The target is a BFN domain-containing protein from a Planctomycetota bacterium.

Target sequence: MSRTLAHVTKLVQVDGHSHQLLHISEVDGERTLEVMIERNALIAIRSALVGEKNTRPITSDLCTSIIHGLNGTVHETEIHHFDNGTYFAELRLSDSSGKAISIDCRPSDAIAVCLQVNAPIYISETVWDKV

Starting nanobody, numbered sequentially along the chain: QVQLVESGGGLVQAGGSLRLACIASGRTSIIKVIAWFRQAPGKEREFVAAIRWRSGYPYYGESVKGRFTISRDNAKNTVYLQMNRLKPEDTAVYFCAALDSRVFYIYDEDSMTFWGQGTQVTVSS

The predicted pose of the binder on its target:
């Protein structure tokens, strides 16, 4: 399936609301997704973008540490499905023997992990077609 | 414990179509992925297609891409494999398998947790 390289372009913090907004845009185009995310996910993505270290490791730091501690490699994430208001993503990695692994996850979690390790973020054309 | 039962196999002429079904029973709430594998005589088992249970996201092996379509009916705990434009090379025993983890080793039969008994598909020229 066709896909395009993307990056985080905007984080919108909305006080008094449980959900915040993540804007993901094509690197070589003008298309943008808006994804509703939890406040803690916004914090994780912001920290990864600016390189700010938290006082204590947060969940995405733990995820990255576990992957590296088991000699895994993060390769990429792709947002590949949108259905009834929900975006679906995969985090793609390999284990210590090089076997390919796909993990079903929320876009926000996968993006936070990928940003920490400078792995690319992709959006499938099928997702673009539905927004 | 999950049980998987395949159906829909049979004999078909080249260029024809078949629809396989994989019916899951037991603790189906733990299922994350349903996959089809096939084994031709004298060959190793090969990945055919898979589908994520909740999202319906499909995966296809290169030899069947564009000809086969995997789909799900979660109300019936059933996954379907629509096989079109069948070729003699598609002749095999087709196995349904299930994975109870969000961690999917793509193409890897050894990671599957539960297996069906298999159904024969024979494509005559």
């Amino acid at each position: 399936m066709s896909r395009t390289l993307a990056h985080v372009t905007k984080l919108v913090q909305v006080d008094g609301h449980s959900h915040q907004l993540l804007h993901i845009s094509e690197v070589d185009g003008e298309r943008t997704l808006e994804v509703m995310i939890e406040r803690n996910a916004l914090i994780a993505i912001r920290s990864a973008l600016v390189g700010e270290k938290n006082t204590r490791p947060i969940t995405s730091d733990l995820c990255t540490s576990i992957i590296h501690g088991l000699n895994g490699t993060v390769h990429e994430t792709e947002i590949h499905h949108f259905d009834n208001g929900t975006y679906f993503a995969e985090l793609r990695l390999s284990d210590s023997s090089g076997k390919a692994i796909s993990i079903d996850c929320r876009p926000s979690d996968a993006i936070a992990v990928c940003l920490q390790v400078n792995a690319p973020i992709y959006i499938s054309e099928t997702v673009w077609d539905k927004v | 414990q999950v049980q998987l039962v395949e159906s829909g196999g049979g004999l078909v002429q080249a260029g024809g179509s078949l629809r396989l079904a994989c019916i899951a029973s037991g603790r189906t709430s733990i299922i994350k992925v349903i996959a089809w594998f096939r084994q031709a005589p004298g060959k190793e088992r090969e990945f055919v297609a898979a589908i994520r249970w909740r999202s319906g996201y499909p995966y296809y092996g290169e030899s069947v891409k564009g000809r086969f379509t995997i789909s799900r009916d979660n109300a019936k705990n059933t996954v379907y494999l629509q096989m079109n434009r069948l070729k003699p090379e598609d002749t095999a025993v087709y196995f349904c398998a299930a994975l109870d983890s969000r961690v999917f080793y793509i193409y890897d039969e050894d990671s599957m947790t539960f297996w069906g008994q298999g159904t024969q598909v024979t494509v005559s020229s």

All structures and binding effects here are computed estimates that experiments would have to confirm.

## Mutant 1: positions 55 and 102

Once the binder takes Ser55 to Thr and Arg102 to Tyr, it is predicted to bind more tightly. In CDR2, Ser55 only grazes the target's His81, whereas threonine, one methyl larger, rests against His80, His81 and Phe88. In CDR3, Tyr102 keeps the backbone hydrogen bond to the target's Asp104 but trades arginine's salt bridge for packing. Either replacement could be responsible, and both enter the baseline.

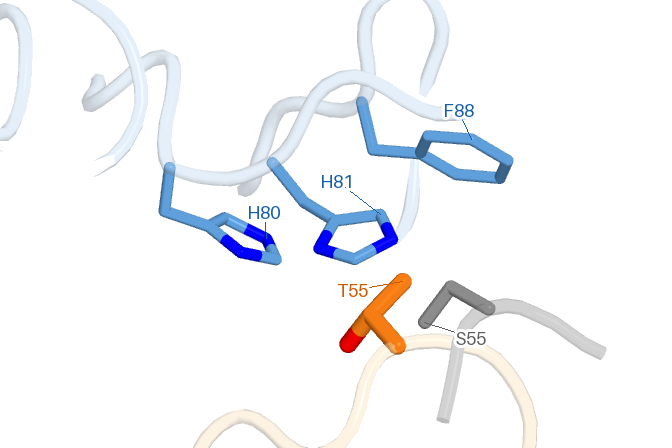
Ser55 to Thr beside the target's His80, His81 and Phe88, with the old side chain gray, the new one orange and target residues blue. These views use one predicted model apiece and draw its polar contacts as dashes; the text counts only contacts that most of the models share.

## Mutant 2: positions 52, 54 and 104

With Arg52 to Asn, Arg54 to Ile and Phe104 to Tyr, predicted binding comes out far weaker than the baseline's, with no reliable placement on the target. In the baseline, Arg52 hydrogen-bonds to the target's Ser102, Arg54 lies against its Phe88, and binder Phe104 pairs backbones with Ser102. Asparagine may be too short to stand in for Arg52, though the three effects cannot be separated.

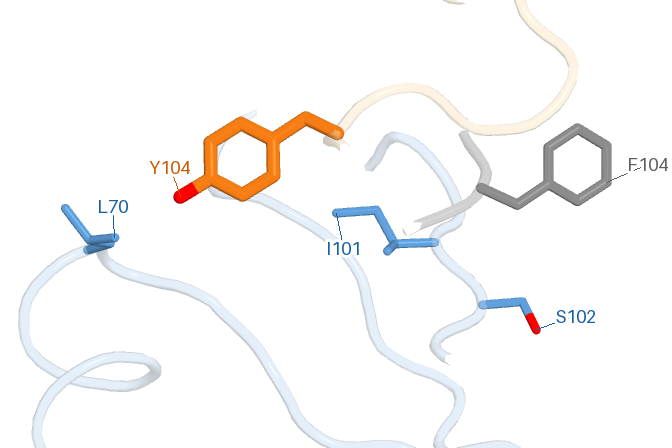
Phe104 to Tyr in an overlay with the target's Leu70, Ile101 and Ser102.

## Mutant 3: positions 55 and 57

As long as Thr55 to Ile and Tyr57 to Ile are included, the binder is expected to fall well short of the baseline. Tyr57 covers the target's Met1, His80 and Glu90 and hydrogen-bonds to Arg92, and isoleucine has neither its flat ring nor its hydroxyl. Ile55 may also fit the target's histidines less well than threonine. No dependable complex emerges to test either idea.

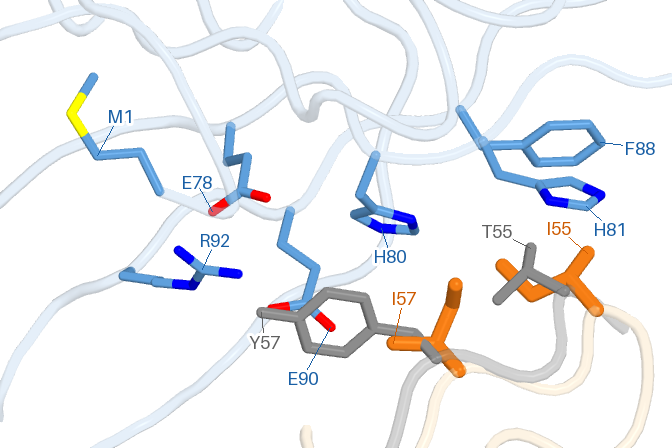
Tyr57 to Ile and Thr55 to Ile near the target's His80, His81, Phe88, Glu90 and Arg92.

## Mutant 4: positions 55, 105 and 106

The replacements are Thr55 to Ser, Tyr105 to Arg and Ile106 to Lys, and the predicted hold is much looser, with the docking uncertain. Ser55 was tolerated in the starting design, so I suspect the CDR3 pair. Tyr105 lies on the target's Lys99 and Ile101, while Ile106 touches Ser102 and bonds through its backbone to Ala100. Two new positive charges near Lys99 are plausibly unwelcome.

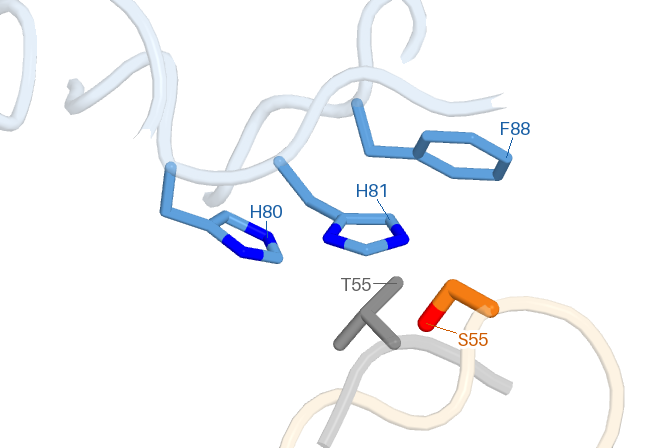
Thr55 to Ser beside the target's His80, His81 and Phe88.

## Mutant 5: positions 103, 104 and 106

With Val103 to Ala, Phe104 to Leu and Ile106 to Val in place, predicted binding rises. All three side chains shrink but stay nonpolar. Ala103 still touches the target's Ile103, and Leu104 and Val106 keep their backbone bonds to its Ser102 and Ala100.

Val106 no longer reaches Ser102, and binder Arg52 and Tyr59 each lose a hydrogen bond to that residue, while Arg52 gains contact with the target's Asp104. These contacts do not readily explain the gain. The mutant becomes the baseline.

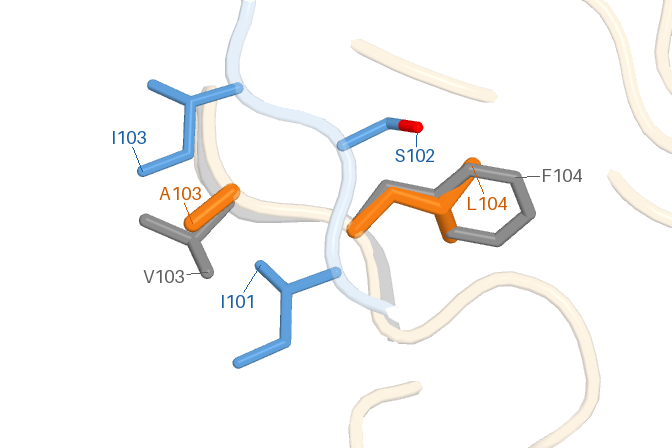
Phe104 to Leu and Val103 to Ala along the target's Ile101, Ser102 and Ile103.

## Mutant 6: positions 105, 106 and 108

Once Tyr105 to His, Val106 to Phe and Asp108 to Glu are adopted, modelled binding is far looser and the binder's position is unresolved. Baseline Tyr105 hydrogen-bonds to the target's Asp95 and lies across Lys99 and Ile101, a span that histidine may not cover. Phe106 adds bulk beside the backbone bond to Ala100, and Glu108 lengthens the side chain that pairs with Lys99.

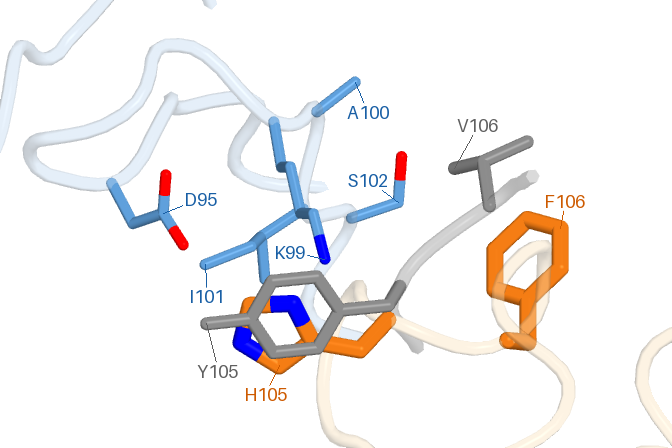
Tyr105 to His and Val106 to Phe in an overlay with the target's Asp95 and Lys99 through Ser102.

## Mutant 7: positions 105 and 108

With Tyr105 to Thr and Asp108 to Asn, computed binding comes out much weaker than the baseline's, and no trustworthy arrangement is found. Both old residues touch the target's Lys99. Threonine's hydroxyl probably cannot reach Asp95 as tyrosine's does, and neutral asparagine cannot form the salt bridge.

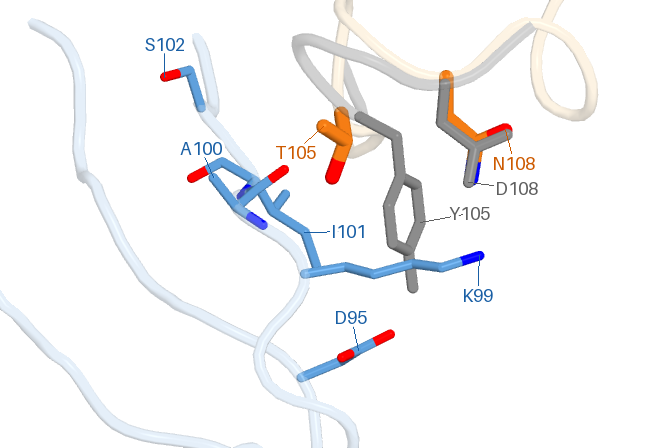
Tyr105 to Thr and Asp108 to Asn in an overlay with the target's Asp95 and Lys99 through Ser102.

## Mutant 8: positions 57, 103 and 106

Carrying Tyr57 to Trp, Ala103 to Val and Val106 to Tyr, the binder is expected to underperform the baseline badly, with no settled fit. Val103 sat against the target's Ile103 in earlier baselines, making it the least likely culprit. Tryptophan lacks the hydroxyl with which Tyr57 can bond to the target's Arg92, and a ring at binder position 106 might disturb the pairing with Ala100.

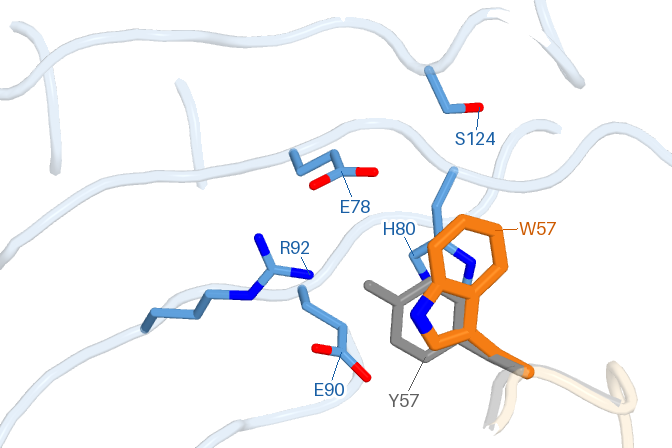
Tyr57 to Trp in an overlay with the target's Glu78, His80, Glu90 and Arg92.

## Mutant 9: positions 102 and 104

The replacements are Tyr102 to Gly and Leu104 to Asp, and the predicted grip is far looser, with no clear binding mode. The old residues make backbone bonds to the target's Asp104 and Ser102, respectively. Such bonds still depend on side chains to hold the loop in shape. Glycine adds flexibility and removes the ring lying on Asp104, while aspartate puts a charge where a hydrophobic group sat.

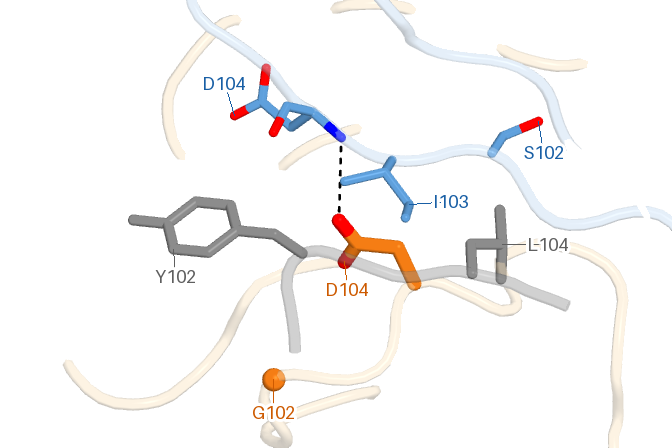
Leu104 to Asp and Tyr102 to Gly along the target's Ser102, Ile103 and Asp104.

## Mutant 10: positions 103 and 105

With Ala103 to Val and Tyr105 to Asn in place, predicted binding falls steeply and the complex is poorly defined. Since Val103 was accommodated earlier, this points toward position 105. Asparagine can hydrogen-bond, but it probably cannot both reach the target's Asp95 and cover Lys99 and Ile101.

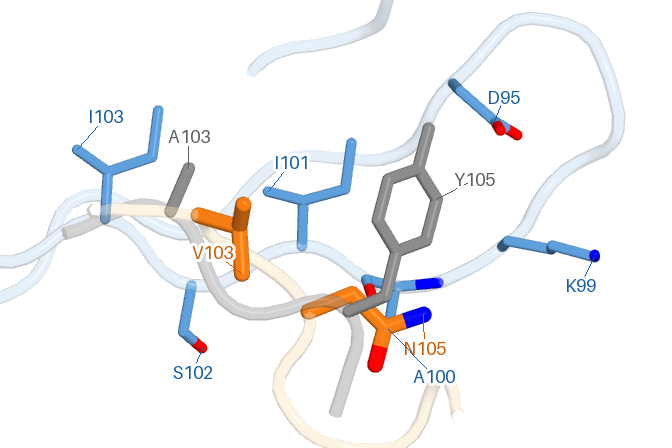
Tyr105 to Asn and Ala103 to Val in an overlay with the target's Asp95 and Lys99 through Ile103.

## Mutant 11: positions 54, 104 and 105

Once Arg54 to Leu, Leu104 to Trp and Tyr105 to Glu are adopted, the binder is predicted to bind much more loosely, without a credible placement. Glutamate might suit the target's Lys99, but it drops the ring and brings negative charge toward Asp95. Trp104 may crowd the pairing with the target's Ser102, and Leu54 may not reproduce arginine's contact with Phe88.

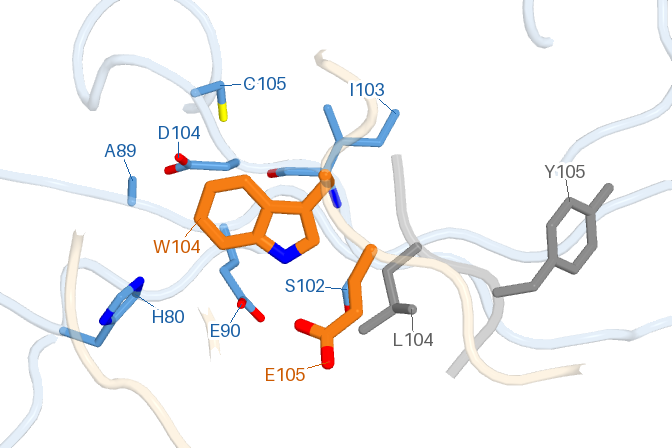
Tyr105 to Glu and Leu104 to Trp in an overlay with the target's His80, Glu90 and Ser102 through Cys105.

## Mutant 12: positions 102 and 105

With Tyr102 to His and Tyr105 to Asn, predicted binding comes out far below the baseline's. Here the binder docks differently. His102 leaves the target's Asp104 for a backbone hydrogen bond with Arg46 and contact with Val50, while Asn105 finds no consistent partner. The move suggests that at least one of these tyrosines helps anchor the original site.

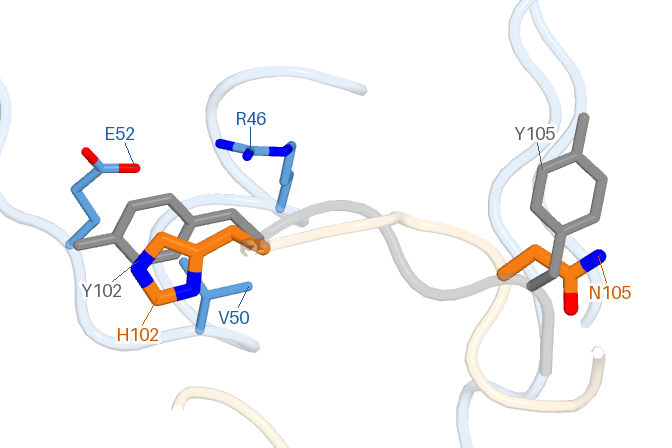
Tyr102 to His and Tyr105 to Asn in an overlay with the target's Arg46, Val50 and Glu52.

## Mutant 13: positions 54, 55 and 103

As long as Arg54 to His, Thr55 to Leu and Ala103 to Tyr are included, the binder is expected to trail the baseline by a wide margin. Its position is uncertain, so the reasons are guesses. Both CDR2 residues that touch the target's Phe88 change shape at once, and tyrosine may be too large where alanine or valine fits against the target's Ile103.

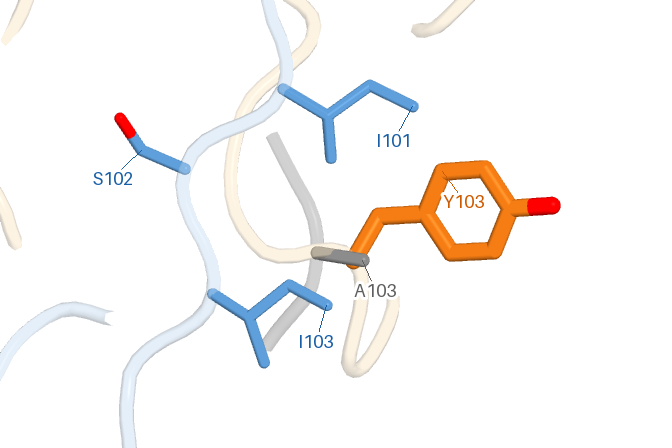
Ala103 to Tyr in an overlay with the target's Ile101, Ser102 and Ile103.

## Mutant 14: positions 54, 102 and 108

The replacements are Arg54 to Lys, Tyr102 to Ala and Asp108 to Tyr, and the computed hold is much looser, with no convincing complex. Lysine keeps the charge but lacks arginine's flat end, which may suit the target's Phe88. Alanine offers little to rest on the target's Asp104, and Tyr108 cannot form a salt bridge with Lys99.

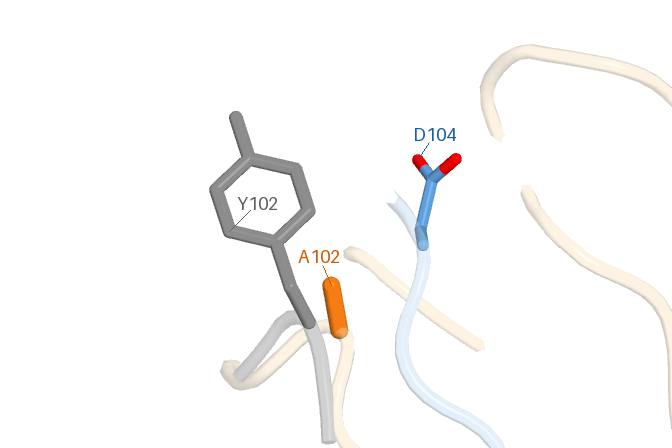
Tyr102 to Ala in an overlay with the target's Asp104.

## Mutant 15: positions 55, 103 and 104

With Thr55 to Val, Ala103 to Leu and Leu104 to Met in place, predicted binding drops sharply and the docking becomes unreliable. The old contacts give no clear explanation for such mild replacements. Valine matches threonine's shape but loses the hydroxyl near the target's His81, and Leu103 may take too much room against its Ile103.

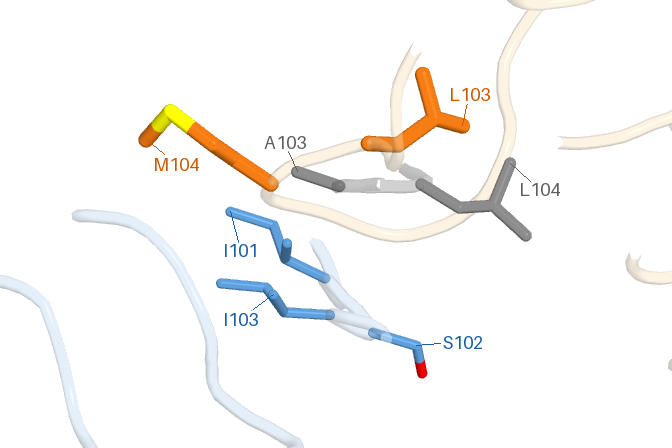
Leu104 to Met and Ala103 to Leu in an overlay with the target's Ile101, Ser102 and Ile103.

## Mutant 16: positions 59, 105 and 108

Once Tyr59 to Phe, Tyr105 to Arg and Asp108 to Arg are adopted, modelled binding is far looser, with no well-defined fit. Phe59 cannot make tyrosine's hydrogen bond to the target's Glu90. Arg105 could in principle pair with the target's Asp95, but both arginines would sit near Lys99, where repulsion seems likely.

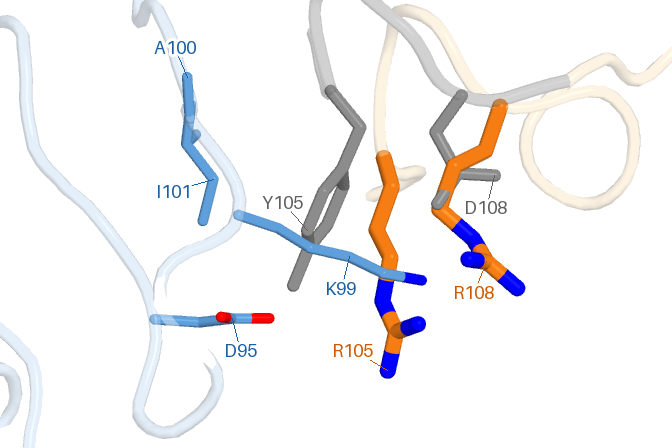
Tyr105 to Arg and Asp108 to Arg in an overlay with the target's Asp95, Lys99, Ala100 and Ile101.

## Mutant 17: positions 54, 55 and 106

With Arg54 to Ile, Thr55 to Ser and Val106 to Lys, predicted binding comes out much weaker than the baseline's, and the placement is again doubtful. The CDR2 pair probably thins the cover over the target's His81 and Phe88, while lysine adds charge beside the backbone bond to Ala100. Each appeared in an earlier setback, but never alone.

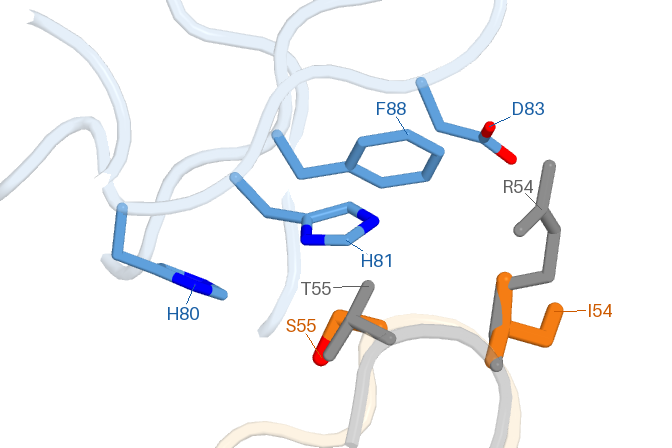
Thr55 to Ser and Arg54 to Ile in an overlay with the target's His80, His81, Asp83 and Phe88.

## Mutant 18: positions 59, 104 and 106

As long as Tyr59 to Trp, Leu104 to Phe and Val106 to Ile are included, the binder is predicted to outbind the baseline. Trp59 gives up the hydrogen bond to the target's Glu90, but its larger ring lies across both Glu90 and Ser102. Phe104 and Ile106 restore the starting residues and keep their backbone bonds, with Ile106 again touching Ser102.

Binder Asp108 loses its salt bridge to Lys99, so that pairing appears dispensable here. Broader packing around Ser102 may explain the gain, and all three replacements are kept.

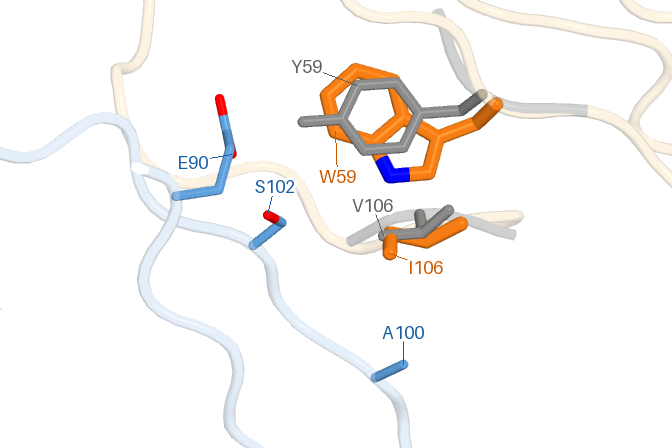
Tyr59 to Trp and Val106 to Ile near the target's Glu90, Ala100 and Ser102.

## What the predictions favor

Mutant 18 is the best design overall, with a confidently modelled interface and far stronger predicted binding than the start. Its net replacements are Ser55 to Thr, Tyr59 to Trp, Arg102 to Tyr and Val103 to Ala.

Final sequence: QVQLVESGGGLVQAGGSLRLACIASGRTSIIKVIAWFRQAPGKEREFVAAIRWRTGYPWYGESVKGRFTISRDNAKNTVYLQMNRLKPEDTAVYFCAALDSYAFYIYDEDSMTFWGQGTQVTVSS

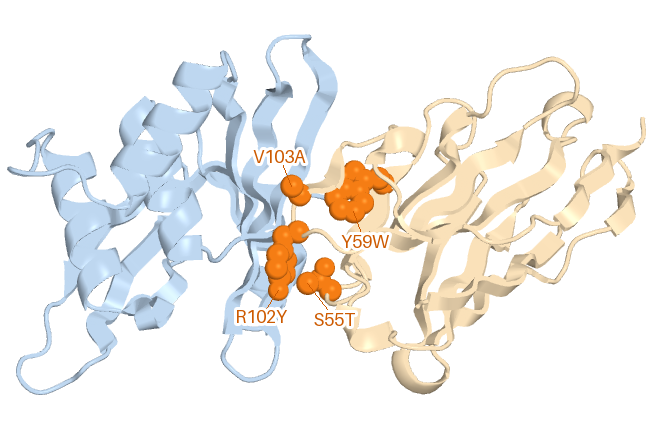
The final complex, with the target pale blue, the binder pale orange and side chains that differ from the start as orange spheres.

The predictions favor a CDR3 that runs along the target's strand from Ala100 to Asp104, hydrogen-bonding through the backbone of binder positions 102, 104 and 106. The preferred side chains are tyrosine at 102, a small nonpolar residue at 103, phenylalanine or leucine at 104, and isoleucine or valine at 106. Tyr105 bridges the target's Asp95, Lys99 and Ile101, and every mutant replacing it fares far worse.

In CDR2, the favored set has Arg52 forming a salt bridge with the target's Glu90 and bonding to the Ser102 backbone, Arg54 on Phe88, and Thr55 against His80, His81 and Phe88. Tyr57 bonds to the target's Arg92, and Trp59 covers Glu90 and Ser102.

Since every mutant combines replacements, the cautions are inferences. The predictions argue against removing the tyrosines at binder positions 57, 102 and 105, adding bulk at 103 or a ring at 106, and putting charge anywhere from 104 to 106.